# An antibody Fv against a HicB-like antitoxin

The surface covered by this antibody was a helical face of its target, where charged and nonpolar side chains lay close together, bordered by strand and loop. The target was the HicB-like antitoxin of toxin-antitoxin system domain-containing protein from Microvirga aerophila, possibly just one domain of it.

Target sequence: METIRLIVEKITLGEETAARVWSPDCSGLGIIAKSHEEAVTLANRAVADLRKSRGQDRPYETVVLRSTSDLSRRRRPGPQPLHR

Starting Fv: VH: EVQLVESGGGLVQPGGSLRLSCAASGFTISSYAIHWVRQAPGKGLEWVASISLRSGSTSYADSVKGRFTISADTSKNTAYLQMNSLRAEDTAVYYCARGHPSSYSANFHYSYMAYWGQGTLVTVSS VL: DIQMTQSPSSLSASVGDRVTITCRASQSIGYNLAWYQQKPGKAPKLLIYSADLRESGVPSRFSGSRSGTDFTLTISSLQPEDFATYYCQQSYIPSRTITFGQGTKVEIK

Folding the sequences together gives this model.
């Protein structure tokens, strides 16, 4: 079972909160949405589309990881190395 | 407030050319996909062309490939549709539309057309 | 190319009716389906994106659903301002094409 990590970051756009999702396990994934819930929904759908377009048909699951919230932080964390 | 204004429509003979403009305000087109969609009188919507300014890629409906060219000038925040070798079946109202901001990807854009202009009429007749 | 078959082509309904419009994709498109409303002389307005997500400002009586390659727009209680033509649109990104259904005109009974 392959695991696709969805890194969800709380961000601020102007005076509104929003969510950003990326993945170290799914190249090219990038979502900005109005809420955490919407961002995860769209990200799961995008992962399925990206994997299908790339011929990646092995079973997988997605795991949502939240960035630790820091009121002053808006930077995207870098990808972590994968070890097998 | 996001706004798109089409211009350049008019009457042209078969075989002629027109260039349509889509002037954008309230956002910078360099971060989005811009689409042209047409609607013949009394008919449904037909996608014509798209440009993703983030990736630089373009795509066209088969009915217009080789005759139409989509482009943009980011310094004028304006997209264009160059229409050559016009035919009677190209007669339509032409809309430009902006893609929805959700679901950005370097390799994929969800092409939901959240903002539309009011259209410009192109009439191709003898 | 991905074809979108929309039905019915027209329907008559009364205020307060539940209205159901369907689209069928010729192949799997996941959730890559939008619904638009268009009134005469006006540009289309996005109602539903990603098959079942409602655009901001769209009344809750509008909903979308998917079952395989079949997609449904439902208006739970039709209002006078809802008499319009409705279009579905696929944007399955790997195909790099965009296709609209042929439209469904909703008229006053």
């Amino acid at each position: 079972m392959e695991t696709i990590r969805l890194i969800v970051e709380k961000i601020t756009l102007g005076e509104e909160t929003a969510a950003r999702v990326w993945s170290p396990d799914c190249s090219g994934l990038g979502i900005i949405a109005k809420s955490h819930e919407e961002a995860v929904t769209l990200a799961n759908r995008a992962v399925a589309d990206l994997r299908k377009s790339r011929g990646q048909d092995r079973p997988y699951e997605t795991v949502v990881l939240r960035s630790t919230s820091d009121l002053s932080r808006r930077r995207r964390p870098g990808p972590q190395p994968l070890h097998r | 407030e996001v706004q798109l204004v089409e211009s350049g429509g008019g009457l042209v003979q078969p075989g002629g050319s027109l260039r349509l403009s889509c002037a954008a305000s309230g956002f910078t087109i360099s971060s989005y996909a811009i689409h042209w969609v047409r609607q013949a009188p009394g008919k449904g919507l037909e996608w014509v062309a798209s440009i993703s300014l983030r990736s630089g890629s373009t795509s066209y409906a088969d009915s217009v490939k080789g005759r139409f060219t989509i482009s943009a000038d980011t310094s004028k925040n304006t997209a264009y549709l160059q229409m050559n070798s016009l035919r009677a079946e190209d007669t339509a109202v032409y809309y430009c539309a902006r893609g929805h901001p959700s679901s950005y990807s370097a390799n994929f854009h969800y092409s939901y057309m959240a903002y539309w202009g009011q259209g410009t009429l192109v009439t191709v007749s003898s | 190319d991905i074809q979108m078959t929309q039905s019915p082509s027209s329907l008559s309904a009364s205020v307060g009716d539940r209205v159901t419009i369907t689209c069928r994709a010729s192949q799997s498109i996941g959730y890559n389906l939008a619904w638009y409303q268009q009134k005469p002389g006006k540009a289309p307005k996005l109602l539903i994106y990603s098959a079942d997500l409602r655009e901001s400002g769209v009344p809750s009586r509008f909903s979308g659903s998917r079952s395989g390659t079949d997609f449904t727009l439902t208006i739970s209680s039709l209002q006078p301002e809802d008499f319009a033509t409705y279009y579905c649109q696929q944007s399955y990104i790997p195909s790099r094409t965009i296709t609209f259904g042929q439209g469904t005109k909703v008229e006053i009974k």

Residues are numbered sequentially along each chain. Antibody residues are marked heavy or light, and all others belong to the target. Every structure and outcome here was computed, and none was confirmed by experiment.

At the start, the light chain made most of the contacts, along the helix from Glu38 to Ser53. Each mutant was built on the best design so far, called the template, and compared with it.

1. Light Y49E replaced a framework tyrosine that hydrogen-bonded to the target's Glu38. The mutant ranked far worse and was dropped. It could not be placed on the target with confidence, so its contacts were unknown. Glutamate probably suited this site poorly because it exchanged a hydrogen-bond donor for a negative charge facing another negative charge.

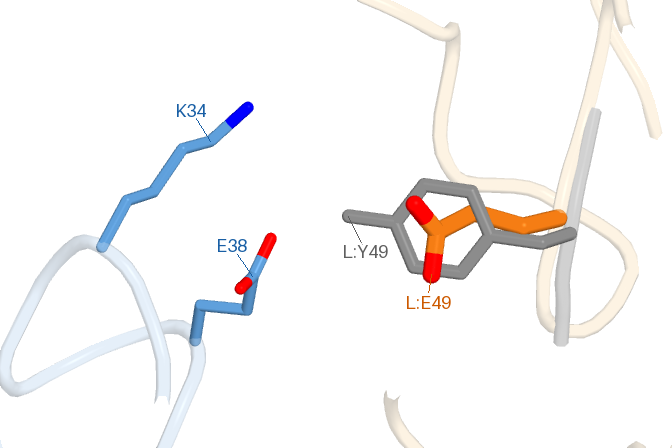
Light Y49E is overlaid on the template's pose near target Lys34 and Glu38, with the old side chain gray, the new one orange and target residues blue. These views use one predicted model apiece and draw its polar contacts as dashes; a bond that most other predictions lack is treated as absent in the text.

2. Heavy F108Y added a hydroxyl to a CDR-H3 ring that rested against Leu50. The ranking was essentially unchanged, and the template stayed. Although the pose shifted, the tyrosine still lay against Leu50, suggesting that either ring could provide this nonpolar contact and that the hydroxyl added little.

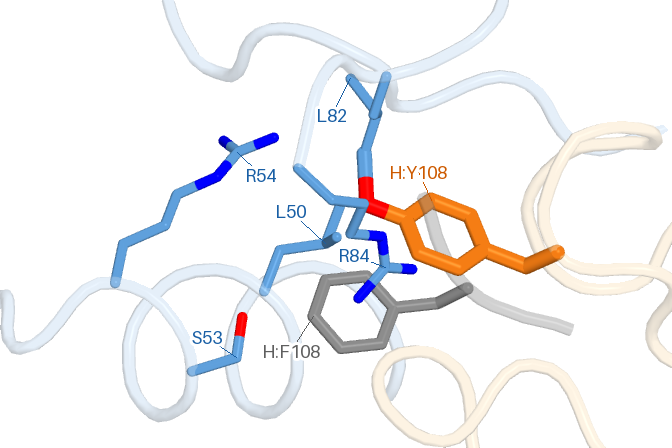
Heavy F108Y is shown with target Leu50, Ser53, Arg54, Leu82 and Arg84.

3. Heavy S102F/light Y49N combined a change at a CDR-H3 serine that had no consistent target contact with another replacement of the tyrosine bonded to Glu38. The pair was predicted to diminish binding greatly and was discarded. No reliable pose emerged. Asparagine can donate hydrogen bonds but may have been too short to reach Glu38, although the bulky phenylalanine could also have contributed.

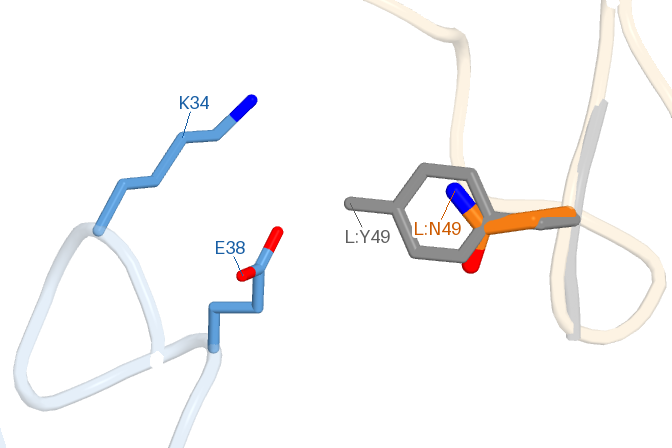
Light Y49N is overlaid on the template's pose beside target Lys34 and Glu38.

4. Light Y49S put a small hydroxyl side chain in place of the same partner of Glu38. This mutant ranked far below the template, which was retained. Its placement was again uncertain. Taken together, the three replacements suggested that polarity alone was insufficient, and that tyrosine's rigid ring was needed to carry a donor out to the carboxylate.

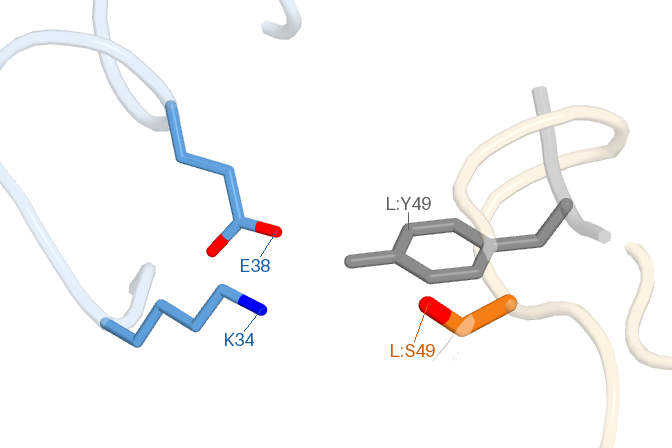
Light Y49S is shown with target Lys34 and Glu38.

5. Light P94F replaced a CDR-L3 proline that sat against Ser53. The change was predicted to boost binding, and the mutant became the template. The phenylalanine covered Asp49 and Leu50 as well as Ser53, so a larger nonpolar ring apparently fitted this end of the helix. Farther away, heavy Tyr104 gained contact with Ile31, and heavy Ser105 formed a backbone-to-backbone hydrogen bond with Gly30. These additions may have shared in the gain.

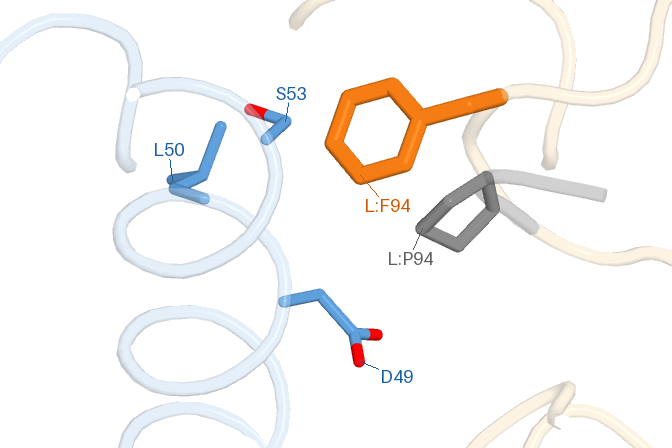
Light P94F is shown with target Asp49, Leu50 and Ser53.

6. Light D52N removed the charge from a CDR-L2 aspartate that formed a salt bridge with Arg45. It ranked worse, so the aspartate was kept. Asparagine still hydrogen-bonded to Arg45, but the ionic pairing was gone. Because the two side chains have nearly the same shape, the comparison pointed to the value of a negative charge opposite this arginine.

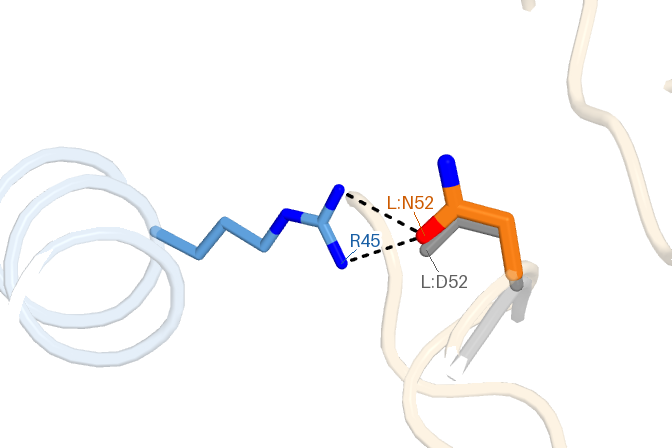
Light D52N is shown with target Arg45.

7. Heavy Y32F/S103G altered a CDR-H1 tyrosine that grazed Arg84 and a CDR-H3 serine in marginal contact with Gly30 and Ile31. The double mutant ranked better, and both changes entered the template. Heavy Phe32 made no lasting target contact, while heavy Gly103 formed a backbone-to-backbone hydrogen bond with Ile32. The pose shifted, and heavy Tyr104 settled against Leu29 and Gly30 and hydrogen-bonded to the backbone of Gly28. Glycine, being flexible and lacking a side chain, plausibly let the loop approach the target's strand, though the two changes were not tested separately.

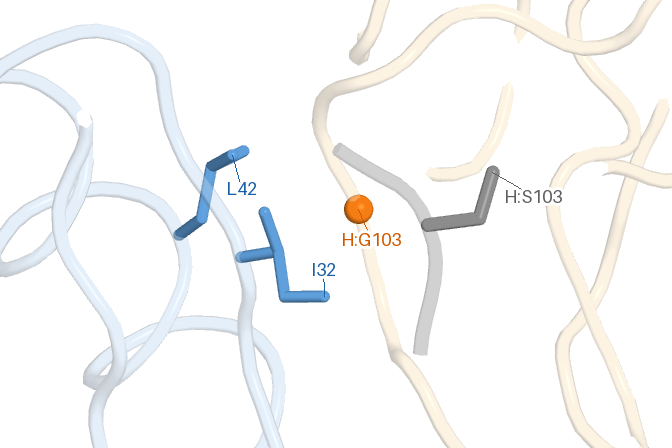
Heavy S103G is shown with target Ile32 and Leu42.

8. Light S56L replaced a CDR-L2 serine that, in this template, hydrogen-bonded to Lys34. A large drop in binding was predicted, and the serine stayed. Leucine found no stable partner on the target. It could not accept a hydrogen bond from the lysine and may have left nonpolar surface exposed, although one lost bond did not fully explain so large an effect.

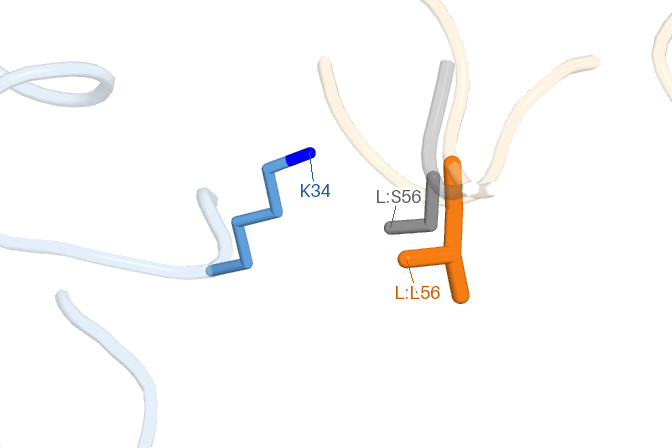
Light S56L is shown with target Lys34.

9. Light F94H exchanged the ring covering Asp49, Leu50 and Ser53 for a smaller, more polar one. The mutant ranked worse and was set aside. Histidine touched Ser53 and hydrogen-bonded to it, but no longer covered Asp49 or Leu50. Like the original proline, it engaged only one of the three, suggesting that broad packing mattered more here than an added hydrogen bond.

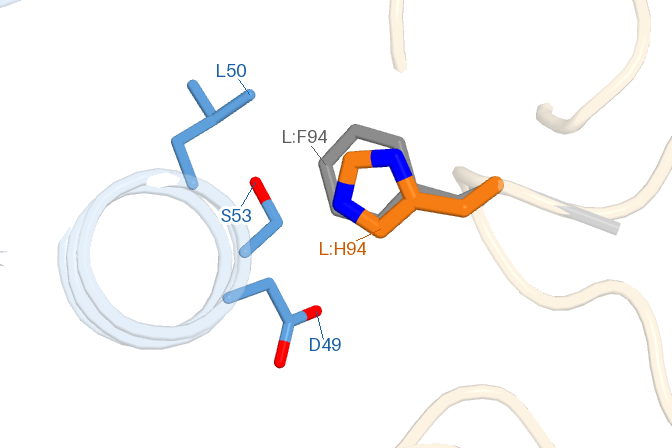
Light F94H is shown with target Asp49, Leu50 and Ser53.

10. Heavy P101L replaced a CDR-H3 proline that only brushed Ile32. Leucine was predicted to boost binding and was carried into the template. It nestled against Leu13, Ile32 and Lys34. Its longer, branched side chain probably buried a nonpolar patch on the strands that proline could hardly reach, with the hydrocarbon portion of the lysine perhaps forming one edge.

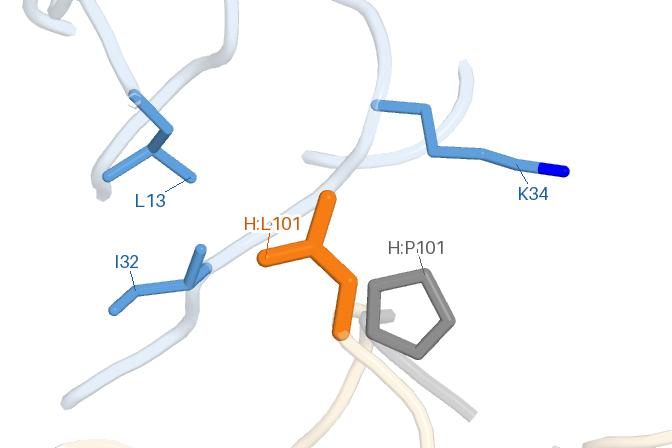
Heavy P101L is shown with target Leu13, Ile32 and Lys34.

11. Heavy S102T/light G30L changed a serine that by now hydrogen-bonded to Glu38 and a CDR-L1 glycine that lightly touched Asp49. Together they ranked far worse, and neither was kept. Heavy Thr102 preserved the bond and added contact with Ala33, while light Leu30 lay against Asp49. The pose moved, however: heavy Leu101 and Ser105 lost their packing with Ile32, and light Ser28 lost a hydrogen bond to Lys52. New contacts elsewhere, including a salt bridge from heavy Arg98 to Glu16, apparently did not compensate. Added bulk at either position may have displaced the antibody.

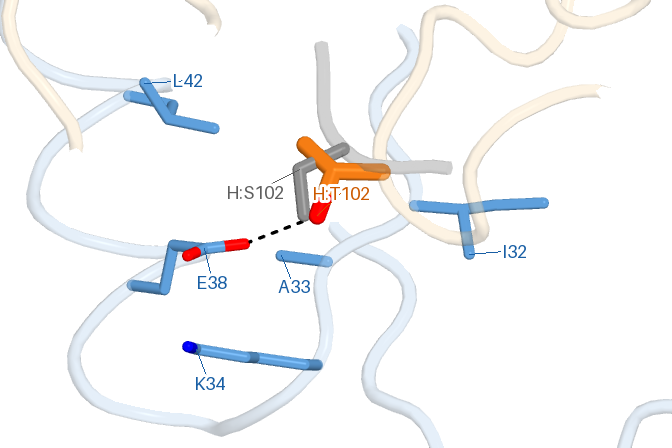
Heavy S102T is shown with target Ile32, Ala33, Lys34, Glu38 and Leu42.

12. Light R54L replaced a CDR-L2 arginine that had no regular contact with the target. Predicted binding remained about level, and the template was left as it was. Leucine did not engage the target either, which probably explained why even the loss of a charge made little difference.

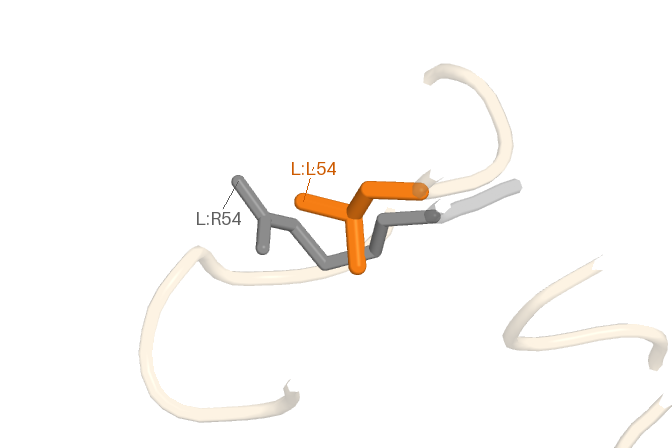
Light R54L is shown with no target residue close enough to draw.

13. Heavy S102L put a larger, nonpolar side chain in place of the serine bonded to Glu38. The change was predicted to diminish binding and was not adopted. Leucine lay against Ile32 but could not form the hydrogen bond. As the pose shifted, heavy Leu101 lost Ile32, heavy Gly103 lost its backbone bond, and heavy Tyr104 lost Ile31. All three larger residues tried at heavy 102 appeared in lower-ranked mutants, consistent with a need for small size, though only leucine was tested alone.

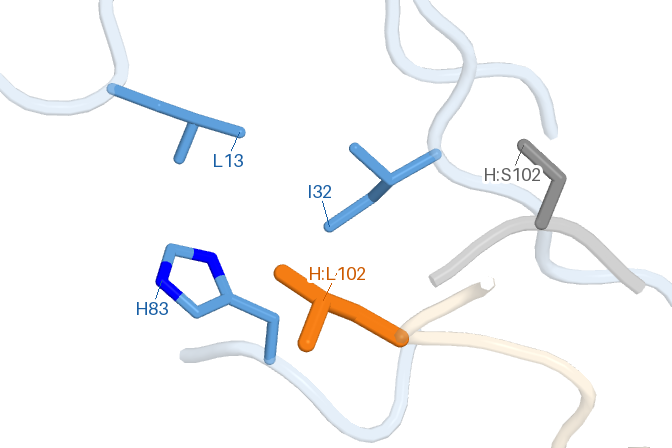
Heavy S102L is shown with target Leu13, Ile32 and His83, the template overlaid on the mutant's pose.

14. Light S50V/I93V changed a CDR-L2 serine that hydrogen-bonded to Arg45 through both backbone and side chain, and a CDR-L3 isoleucine that leaned on Asp49. The template stood, as this mutant ranked far worse. Light Val50 kept the backbone bond and touched Leu42 but lacked the hydroxyl, while light Val93 fell out of contact. Light Asn32 and Phe94 also lost Asp49, and light Ser28 lost Lys52. The bridge from heavy Arg98 to Glu16 reappeared among a few gains, but the loosened hold on the helix seemed to outweigh them. Either change could have been responsible.

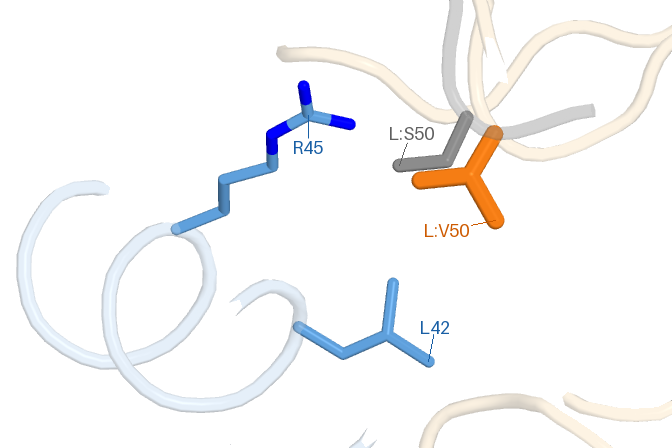
Light S50V is shown with target Leu42 and Arg45.

15. Heavy R54M/G103S altered a CDR-H2 arginine with no persistent target contact and the glycine whose backbone bonded to Ile32. The pair ranked worse and was not carried forward. Heavy Met54 remained unengaged. The restored serine only skimmed Gly30, Ile31 and Ile32, without the backbone bond, and heavy Ser105 lost its packing with Ile32. This supported the inference that glycine allowed a closer fit to the strand, although the accompanying change prevented a firm attribution.

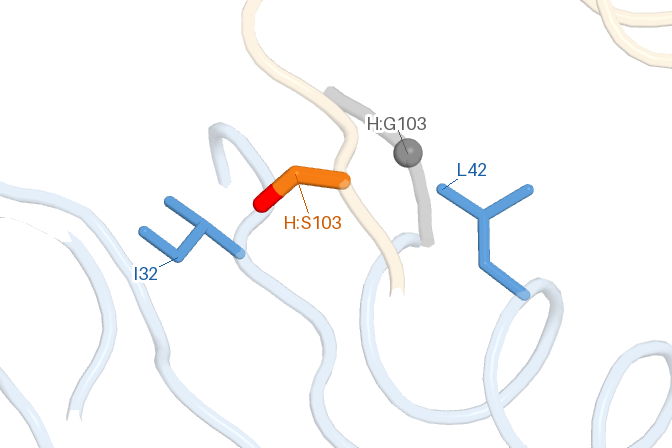
Heavy G103S is shown with target Ile32 and Leu42.

The best design overall was the template established by mutant 10, carrying heavy Y32F/P101L/S103G and light P94F. It ranked far better than the starting Fv, and its interface was predicted with confidence.

Final Fv: VH: EVQLVESGGGLVQPGGSLRLSCAASGFTISSFAIHWVRQAPGKGLEWVASISLRSGSTSYADSVKGRFTISADTSKNTAYLQMNSLRAEDTAVYYCARGHLSGYSANFHYSYMAYWGQGTLVTVSS VL: DIQMTQSPSSLSASVGDRVTITCRASQSIGYNLAWYQQKPGKAPKLLIYSADLRESGVPSRFSGSRSGTDFTLTISSLQPEDFATYYCQQSYIFSRTITFGQGTKVEIK

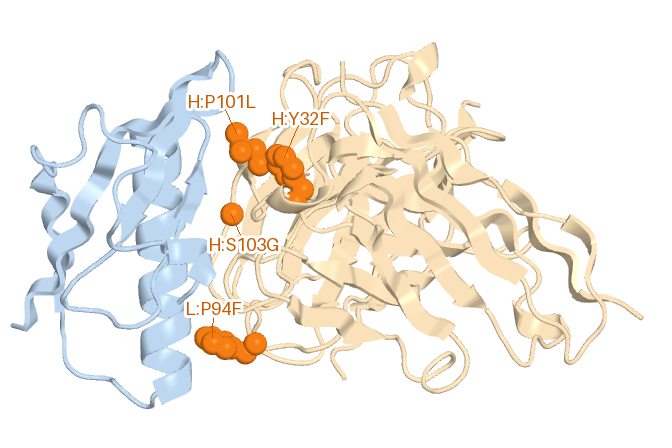
The whole final complex is shown with the target pale blue, the antibody pale orange and side chains that differ from the start as orange spheres.

On the helix, the predictions favored a light chain that met charged residues with matching polar groups: light Tyr49 for Glu38, and the negative charge of light Asp52, alongside light Ser50, for Arg45. Light Asn32 and Ser28 supplied hydrogen bonds to Asp49 and Lys52. Packing came from light Tyr31, Leu53 and Ile93, and from a large nonpolar ring at light 94 spanning Asp49, Leu50 and Ser53.

Along the strands and loop, the predictions favored a close-fitting CDR-H3, with a branched nonpolar side chain at heavy 101, a small hydrogen-bond donor at heavy 102 and probably glycine at heavy 103. Heavy Tyr104 bridged the target's loop and helix, while heavy Ser105 bonded to the backbone of Gly30. The predictions argued against shortening light Tyr49 or making it acidic, neutralizing light Asp52, putting leucine at light 56, and enlarging heavy Ser102. A new local contact was generally a poor trade when it cost the established ones around Ile32 or Asp49.